User: How can a small binder grip a site that combines exposed strand edges, which call for hydrogen bonds, with greasy helices bordered by charges? The target is the ligand-binding domain of a Paenibacillus PucR family transcriptional regulator.

Target: MHLTVEQALSVYPLSEGRLIAGSAGRNRVVKSVNVMDAPDITDWIKEGEMLFTTAYLLKDSPDEAGQLLARLNQCGSAGLGIKLGRFWTDVPGEWIEQADRLGFPLIELPFQFTFSDQMNGLFREEIKRSTSALQDVLDKQVRLMRFALHSDPIRKLFDDVADVVGYPMAVVGS

Starting 65-residue minibinder: SHARARLTFNDDGTITNTITRGRYELTTIVTIDKEEDTVTMSIRLLDMETGEVGRATEVFRPPPQ

Predicted complex (target, then binder):
């Protein structure tokens, strides 16, 4: 069962964000959540996917920024969450107008929560509805997400994953 | 290299998390058995350059009442 955008916006910490445009799309279904800042962002978007970004790659390309919303909408994206305060101080008025015109949900994300926090909140909601084993699953998911997004150097990732699972990973070479 | 994460709520009720960073791919599949009130977490860590694979599986149950 999938949350709608409106339902996802009631889940902490996404609930601390604001739907700033495209409210006509509030009933779009959220099938996945993606965090990326790669230049080929629209090549990777799946139908029903909500994207979280700082929009870093768009800071130097205003024309591409104006086209991003239309491309995401054409791909069937569920919406776009933008974290302000790192590369943008305000969402451009043109984006708000375009999102409203398309009925494409545009969400302002609070600065104090990481994208990991946002993804883990939605994961928690899905697990919470399904099982009383919630706490242990959440603890491992939160730790794996943190290591995968933040660990340096990459070799440390094997050690961090082994620590989370409580035993050495079995390695099978080709 | 850039880190990328995708969390998918699959139609069969499983949850897939895929995290790619450099040459490594971490995949977690969470399977929920509502009748038994258990969760199975299957974890795969792939080195995409060498083909080496680390795997782990863990089953979570509620504590005894």
């Amino acid at each position: 069962m999938h949350l709608t955008v409106e339902q996802a916006l009631s889940v902490y910490p996404l609930s601390e964000g604001r739907l700033i445009a495209g409210s006509a799309g509030r009933n779009r279904v959220v099938k996945s959540v993606n965090v990326m800042d790669a230049p080929d962002i629209t090549d990777w978007i799946k139908e029903g996917e909500m994207l979280f970004t700082t929009a870093y790659l768009l800071k130097d390309s205003p024309d591409e920024a104006g086209q991003l919303l239309a491309r995401l909408n054409q791909c069937g994206s569920a919406g776009l969450g933008i974290k302000l305060g790192r590369f943008w101080t305000d969402v451009p008025g043109e984006w708000i107008e375009q999102a409203d015109r398309l009925g494409f949900p545009l969400i302002e994300l609070p600065f104090q929560f990481t994208f990991s926090d946002q993804m883990n909140g939605l994961f928690r909601e899905e697990i919470k509805r399904s099982t009383s084993a919630l706490q242990d699953v959440l603890d491992k998911q939160v730790r794996l997400m943190r290591f995968a997004l933040h660990s340096d150097p990459i070799r440390k990732l094997f050690d961090d994953v082994a620590d989370v699972v409580g035993y050495p990973m079995a390695v099978v070479g080709s | 290299s850039h880190a990328r994460a995708r969390l998918t709520f699959n139609d069969d009720g499983t949850i897939t998390n895929t995290i790619t960073r450099g040459r490594y791919e971490l995949t977690t599949i969470v399977t929920i058995d509502k009748e038994e009130d258990t969760v199975t977490m299957s974890i795969r860590l792939l080195d995409m350059e060498t083909g080496e694979v680390g795997r782990a599986t863990e089953v979570f149950r509620p504590p005894p009442q």

Expert: It has to balance backbone pairing, nonpolar packing and charge. Every structure and outcome here is a computed prediction, not a measurement. Edited positions belong to the binder and the residues they contact to the target; the parent sequence is the best design so far.

User: Binder R6 hydrogen-bonds to the target's W44 backbone and pairs with E49, while V39 rests on V137. Does R6K/V39S improve predicted affinity over the parent sequence?

Expert: No, predicted affinity is poorer. K6 keeps the E49 salt bridge but loses the W44 bond, and S39 trades V137 for a hydrogen bond to T131. Either loss could matter.

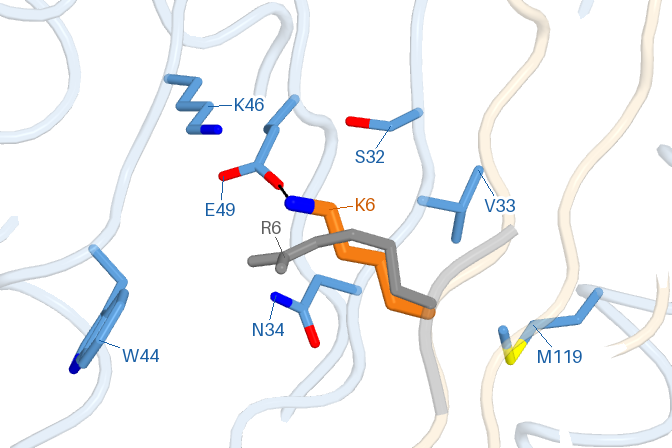
R6K near target W44, K46 and E49, with the old side chain gray, the new one orange and target residues blue. Throughout, dashed lines are the polar contacts of just the one model drawn; a bond that most other predictions lack is treated as absent in the text.

User: L45 lies against target F158, and R55 pairs backbones with A170. Which way, if any, would L45R/R55K move binding?

Expert: Downward, in the prediction. R45 only grazes F158, and K55 loses the pairing. A charge probably suits that aromatic patch poorly.

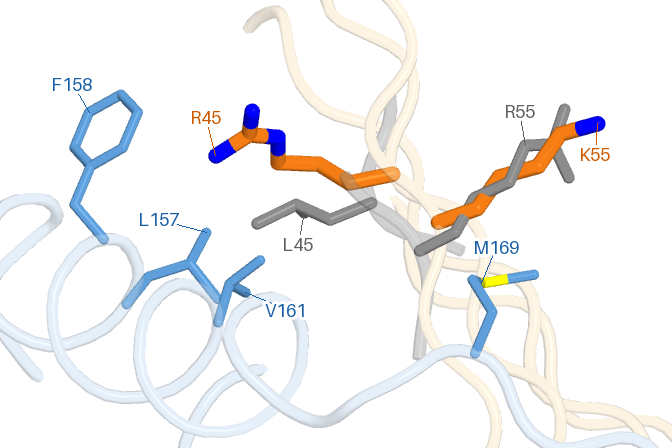
L45R/R55K with target L157, F158, V161 and M169.

User: I32 contacts target I127 and S130; E52 brushes V171 and V172. Would dropping I32V/E52F mean missing a better binder?

Expert: No, drop it; predicted binding declines. F52 settles against V171 and G173, but V32 no longer reaches I127. These contacts don't establish the cause.

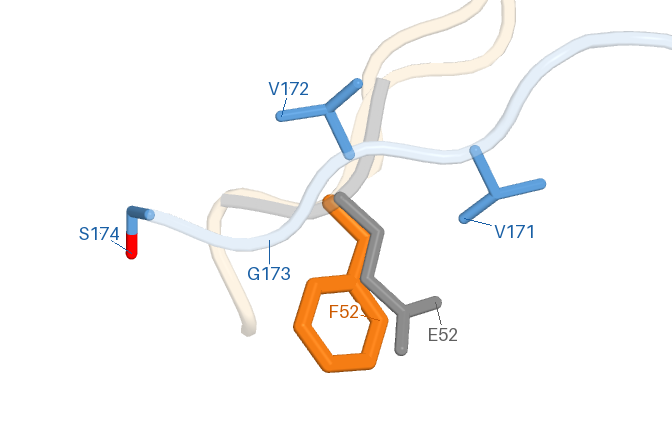
E52F beside target V171, V172 and G173.

User: A5 pairs with target V35 and touches M119, T8 meets S32, and F60 covers D136, V137 and K140. Is A5W/T8L/I32S/F60V stronger or weaker than the parent sequence?

Expert: Weaker, as modelled. W5 reaches S116 and M145 but loses the V35 pairing, perhaps because its bulk displaces the strand. L8 retains S32, while S32 of the binder makes only faint contact and V60 loses K140.

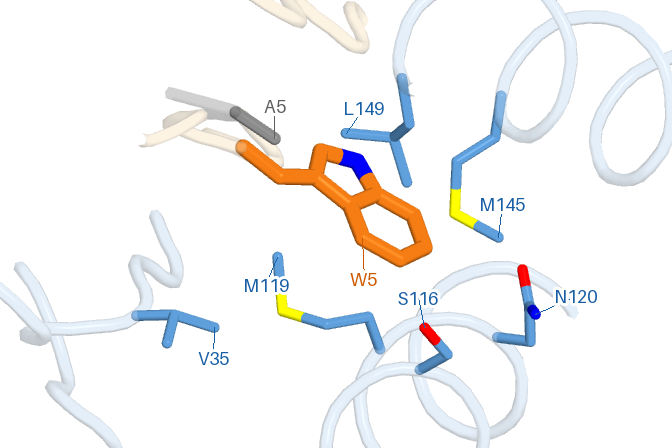
A5W with target V35, S116, M119 and M145.

User: L7 pairs with target V33 and contacts M119 and F123. Y24 touches I154 and F158, V30 touches F123, and I43 skims L144. My colleague expects L7I/Y24S/V30G/I43V to bind more poorly. Is that so?

Expert: Yes, the prediction agrees. I7 and V43 change little, but S24 loses F158 and G30 loses F123. Uncovering those rings is the likely cost.

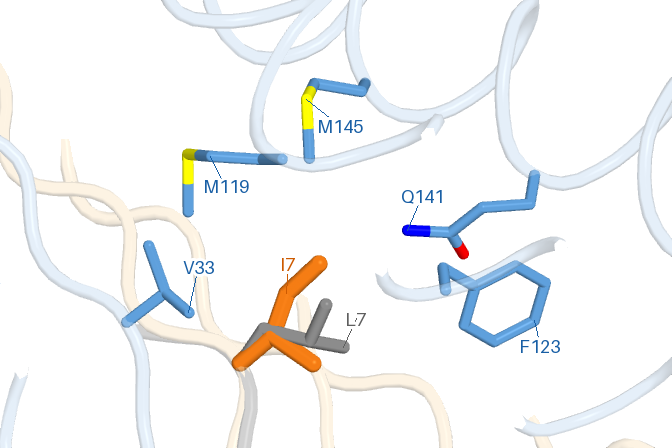
L7I with target V33, M119 and F123.

User: Does L7M/I32P/I43R/R55E, which revisits the contacts with target M119, I127, L144 and A170, improve predicted affinity?

Expert: Yes, predicted affinity is better, and this becomes the parent sequence. M7 preserves leucine's contacts, R43 packs against L144, and binder N17 gains a hydrogen bond to Q141. Arginine's long hydrocarbon stem may help, though no edit is isolated. P32 gives up I127 and E55 gives up A170, so neither contact seems essential.

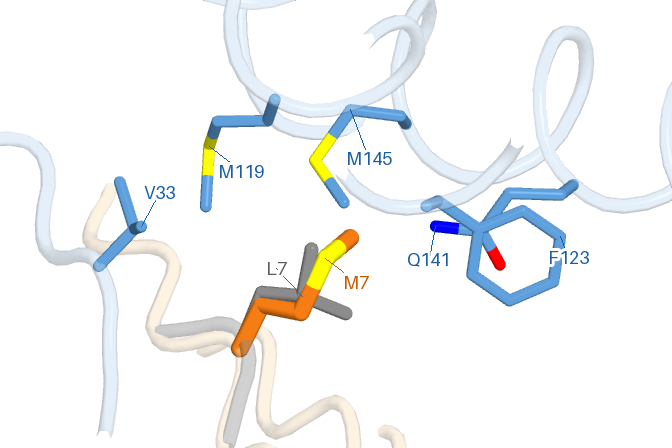
L7M with target V33, M119 and F123.

User: K34 now grazes target R129 and S130, and E52 grazes S174. Where would K34T/E52H move binding?

Expert: Predicted binding stays about level, so the parent sequence stands. T34 meets S130 and H52 meets Y167, but hydrogen bonds to S151 and T131 disappear elsewhere, possibly cancelling the gains.

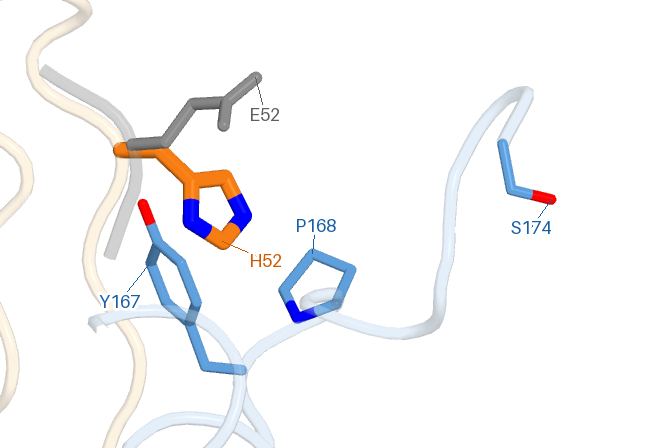
H52 from the E52H edit near target Y167, P168 and S174.

User: R4 forms a salt bridge with target D40 and leans on W44; V30 touches F123. Would I miss a better binder by dropping R4K/V30N?

Expert: Yes, keep it; predicted binding improves, making this the parent sequence. K4 loses the bridge, N30 still contacts F123, and binder V39 gains I127. The contacts don't readily explain the improvement.

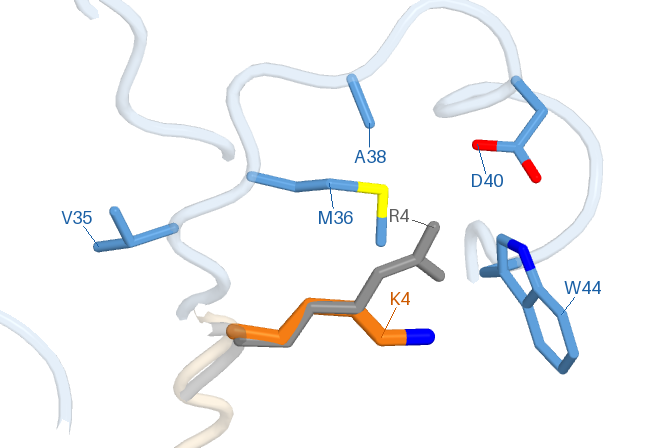
R4K near target D40 and W44.

User: R6 still holds target W44 and E49, and F60 covers D136, V137 and K140. G54 has no steady partner, and R61 brushes A133. Is R6Q/G54F/F60D/R61Y stronger or weaker?

Expert: Weaker, by prediction. Q6 loses the W44 bond and keeps only a hydrogen bond to E49. D60 pairs with K140 but sits near the like-charged D136. Those costs may outweigh F54's new contact with Y167; Y61 changes little.

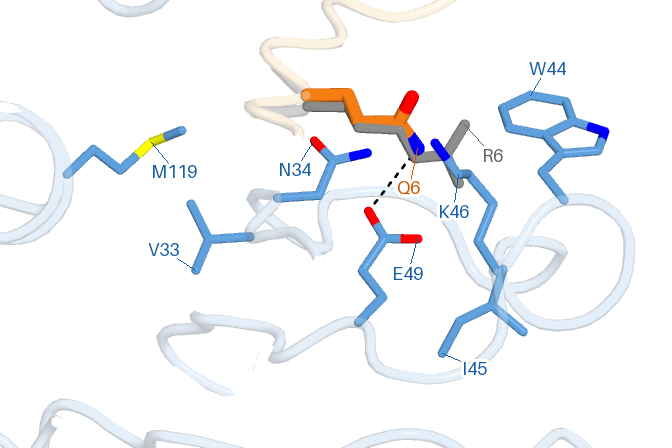
R6Q with target W44, K46 and E49.

User: R21 hydrogen-bonds to the backbone of target F147 and D152, and R43 to that of D160. L26 touches L144, while T20 has no steady partner. Does T20A/R21P/L26F/R43F bind more poorly, as my colleague suspects?

Expert: Yes, in the model. The phenylalanines add nonpolar contacts, but the arginines' hydrogen bonds vanish, as does binder E58's salt bridge to K140. Extra packing apparently cannot compensate, and proline may also distort its strand.

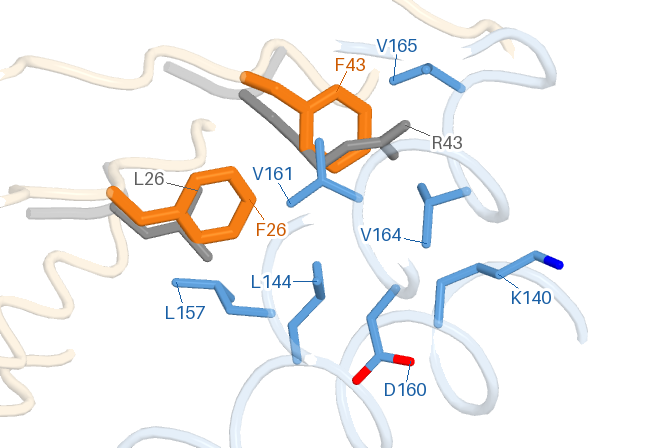
R43F and L26F with target L144, L157, D160, V161 and V164.

User: F9 pairs backbones with target K31 and nestles against L122 and E126; T28 skims Q141 and L144. Does F9Y/T28H improve predicted affinity?

Expert: No, predicted affinity is far poorer. The binder shifts: Y9 pairs with M1 instead and leaves L122, while binder M7 loses M119. H28 does hydrogen-bond to Q141. The added hydroxyl may not fit phenylalanine's niche, though H28 could contribute.

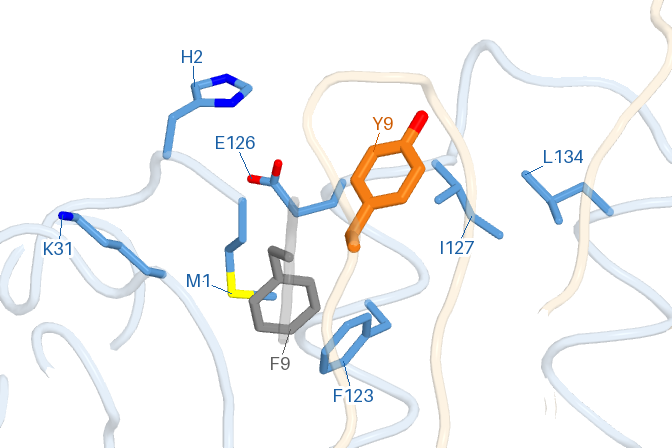
F9Y with target M1, K31, F123 and E126.

User: N10 has no steady contact, and I19 lies on target M145, F147 and A148. Which way would N10D/I19L move binding?

Expert: Upward, as predicted, giving a new parent sequence. D10 only brushes the target, and L19 keeps M145 and A148. Binder D11 gains backbone pairing with M1, and Y24 picks up F147, so the benefit may be indirect.

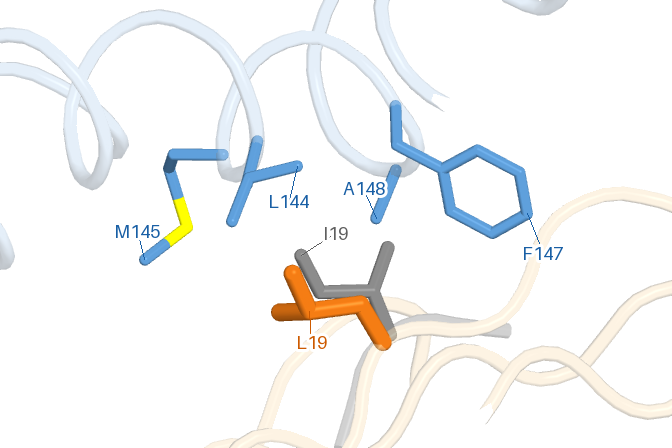
I19L with target L144, M145, F147 and A148.

User: F9 now also engages target H2 and S32, and A56 touches V165. Would dropping F9L/A56V lose a better binder?

Expert: No, drop it; predicted binding falls sharply. The model cannot place the binder reliably, so new contacts are unknown. Leucine may fill the ring's space inadequately.

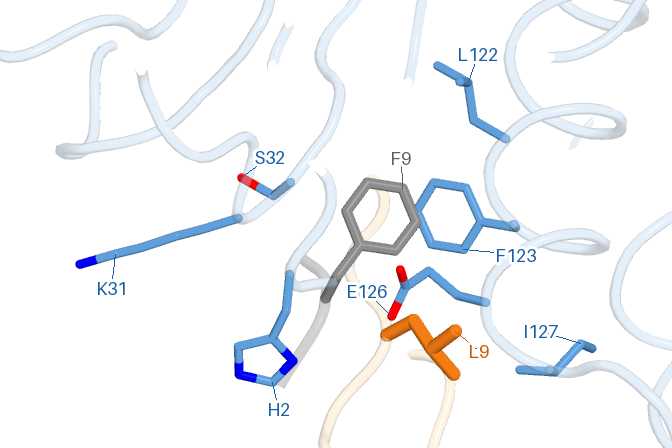
F9L with target K31, L122 and E126.

User: M7/F9 hold the target's strand at V33 and K31, R21 bonds to the H150 and D152 backbone, and F60 covers V137. Is M7L/F9R/R21S/F60Y stronger or weaker?

Expert: Far weaker in the prediction, with no dependable binding arrangement. Putting a charge beside L122 is a plausible cause, but the other edits cloud it.

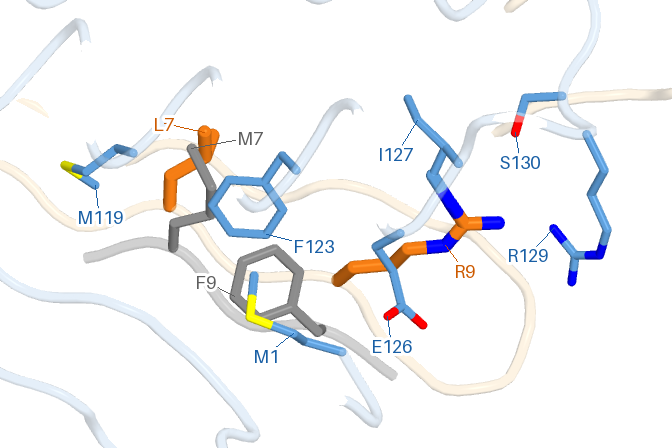
F9R and M7L with target M119, F123 and E126.

User: F9Q/L26Y changes the ring beside target L122 and the leucine on L144 and F147. My colleague expects poorer binding. Is that true?

Expert: Yes, predicted binding is much poorer, and the binder's position is again uncertain. Every F9 replacement fares badly, suggesting a need for a plain aromatic ring, though each comes with other edits.

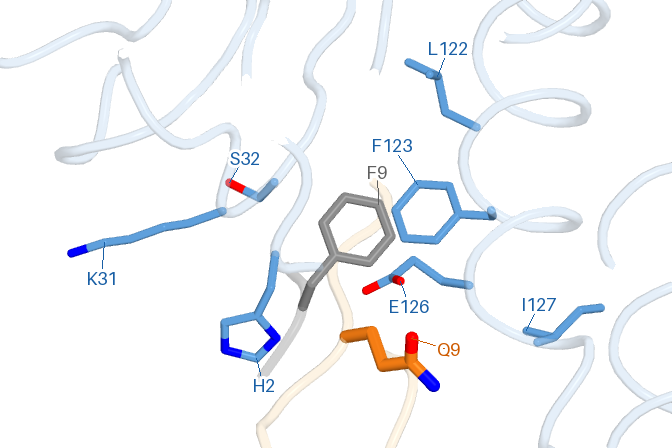
F9Q with target K31, L122 and E126.

User: A3 skims target N34, V35 and D37; L19 touches M145 and A148; E55 pairs backbones with V165; and F60 covers V137. Does A3V/L19F/E55D/F60W improve predicted affinity?

Expert: No, predicted affinity is far poorer. V3 gains M36, F19 adds L144, and W60 keeps phenylalanine's partners. D55 loses the backbone pairing, and binder Y24 loses Y167. Those losses or crowding could contribute, but the contacts hardly explain so large a drop.

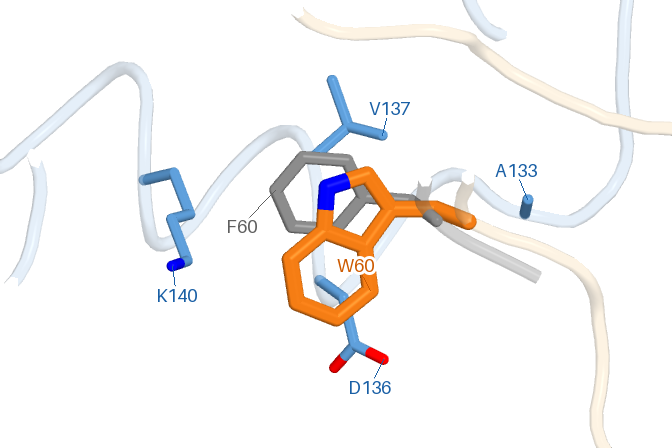
F60W with target D136, V137 and K140.

User: Which design is best overall, and what does this target want?

Expert: The best carries R4K/L7M/N10D/I19L/V30N/I32P/I43R/R55E and is predicted to bind far better than the start, with a confidently modelled interface.

Best sequence: SHAKARMTFDDDGTITNTLTRGRYELTTINTPDKEEDTVTMSRRLLDMETGEVGEATEVFRPPPQ

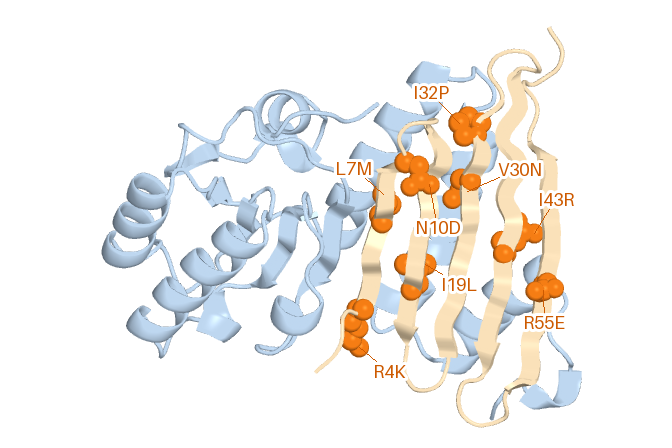
The whole final complex, with the target pale blue, the binder pale orange and side chains that differ from the start as orange spheres.

The predictions favor a binder strand pairing with target V35, V33 and K31, carrying small A5, flexible nonpolar M7 against M119 and F123, and above all F9 beside L122. They favor nonpolar faces from binder L19, Y24, L26 and L45 along the target patch from L144 to Y167, with F60 over V137. Arginines at binder 6, 21 and 43 supply hydrogen bonds to the target backbone, and R6 and E58 pair with target E49 and K140.

They disfavor replacing F9, adding bulk at 5, putting charge at 45, or giving up backbone hydrogen bonds for extra packing. Since every mutant combines edits, these preferences remain inferences.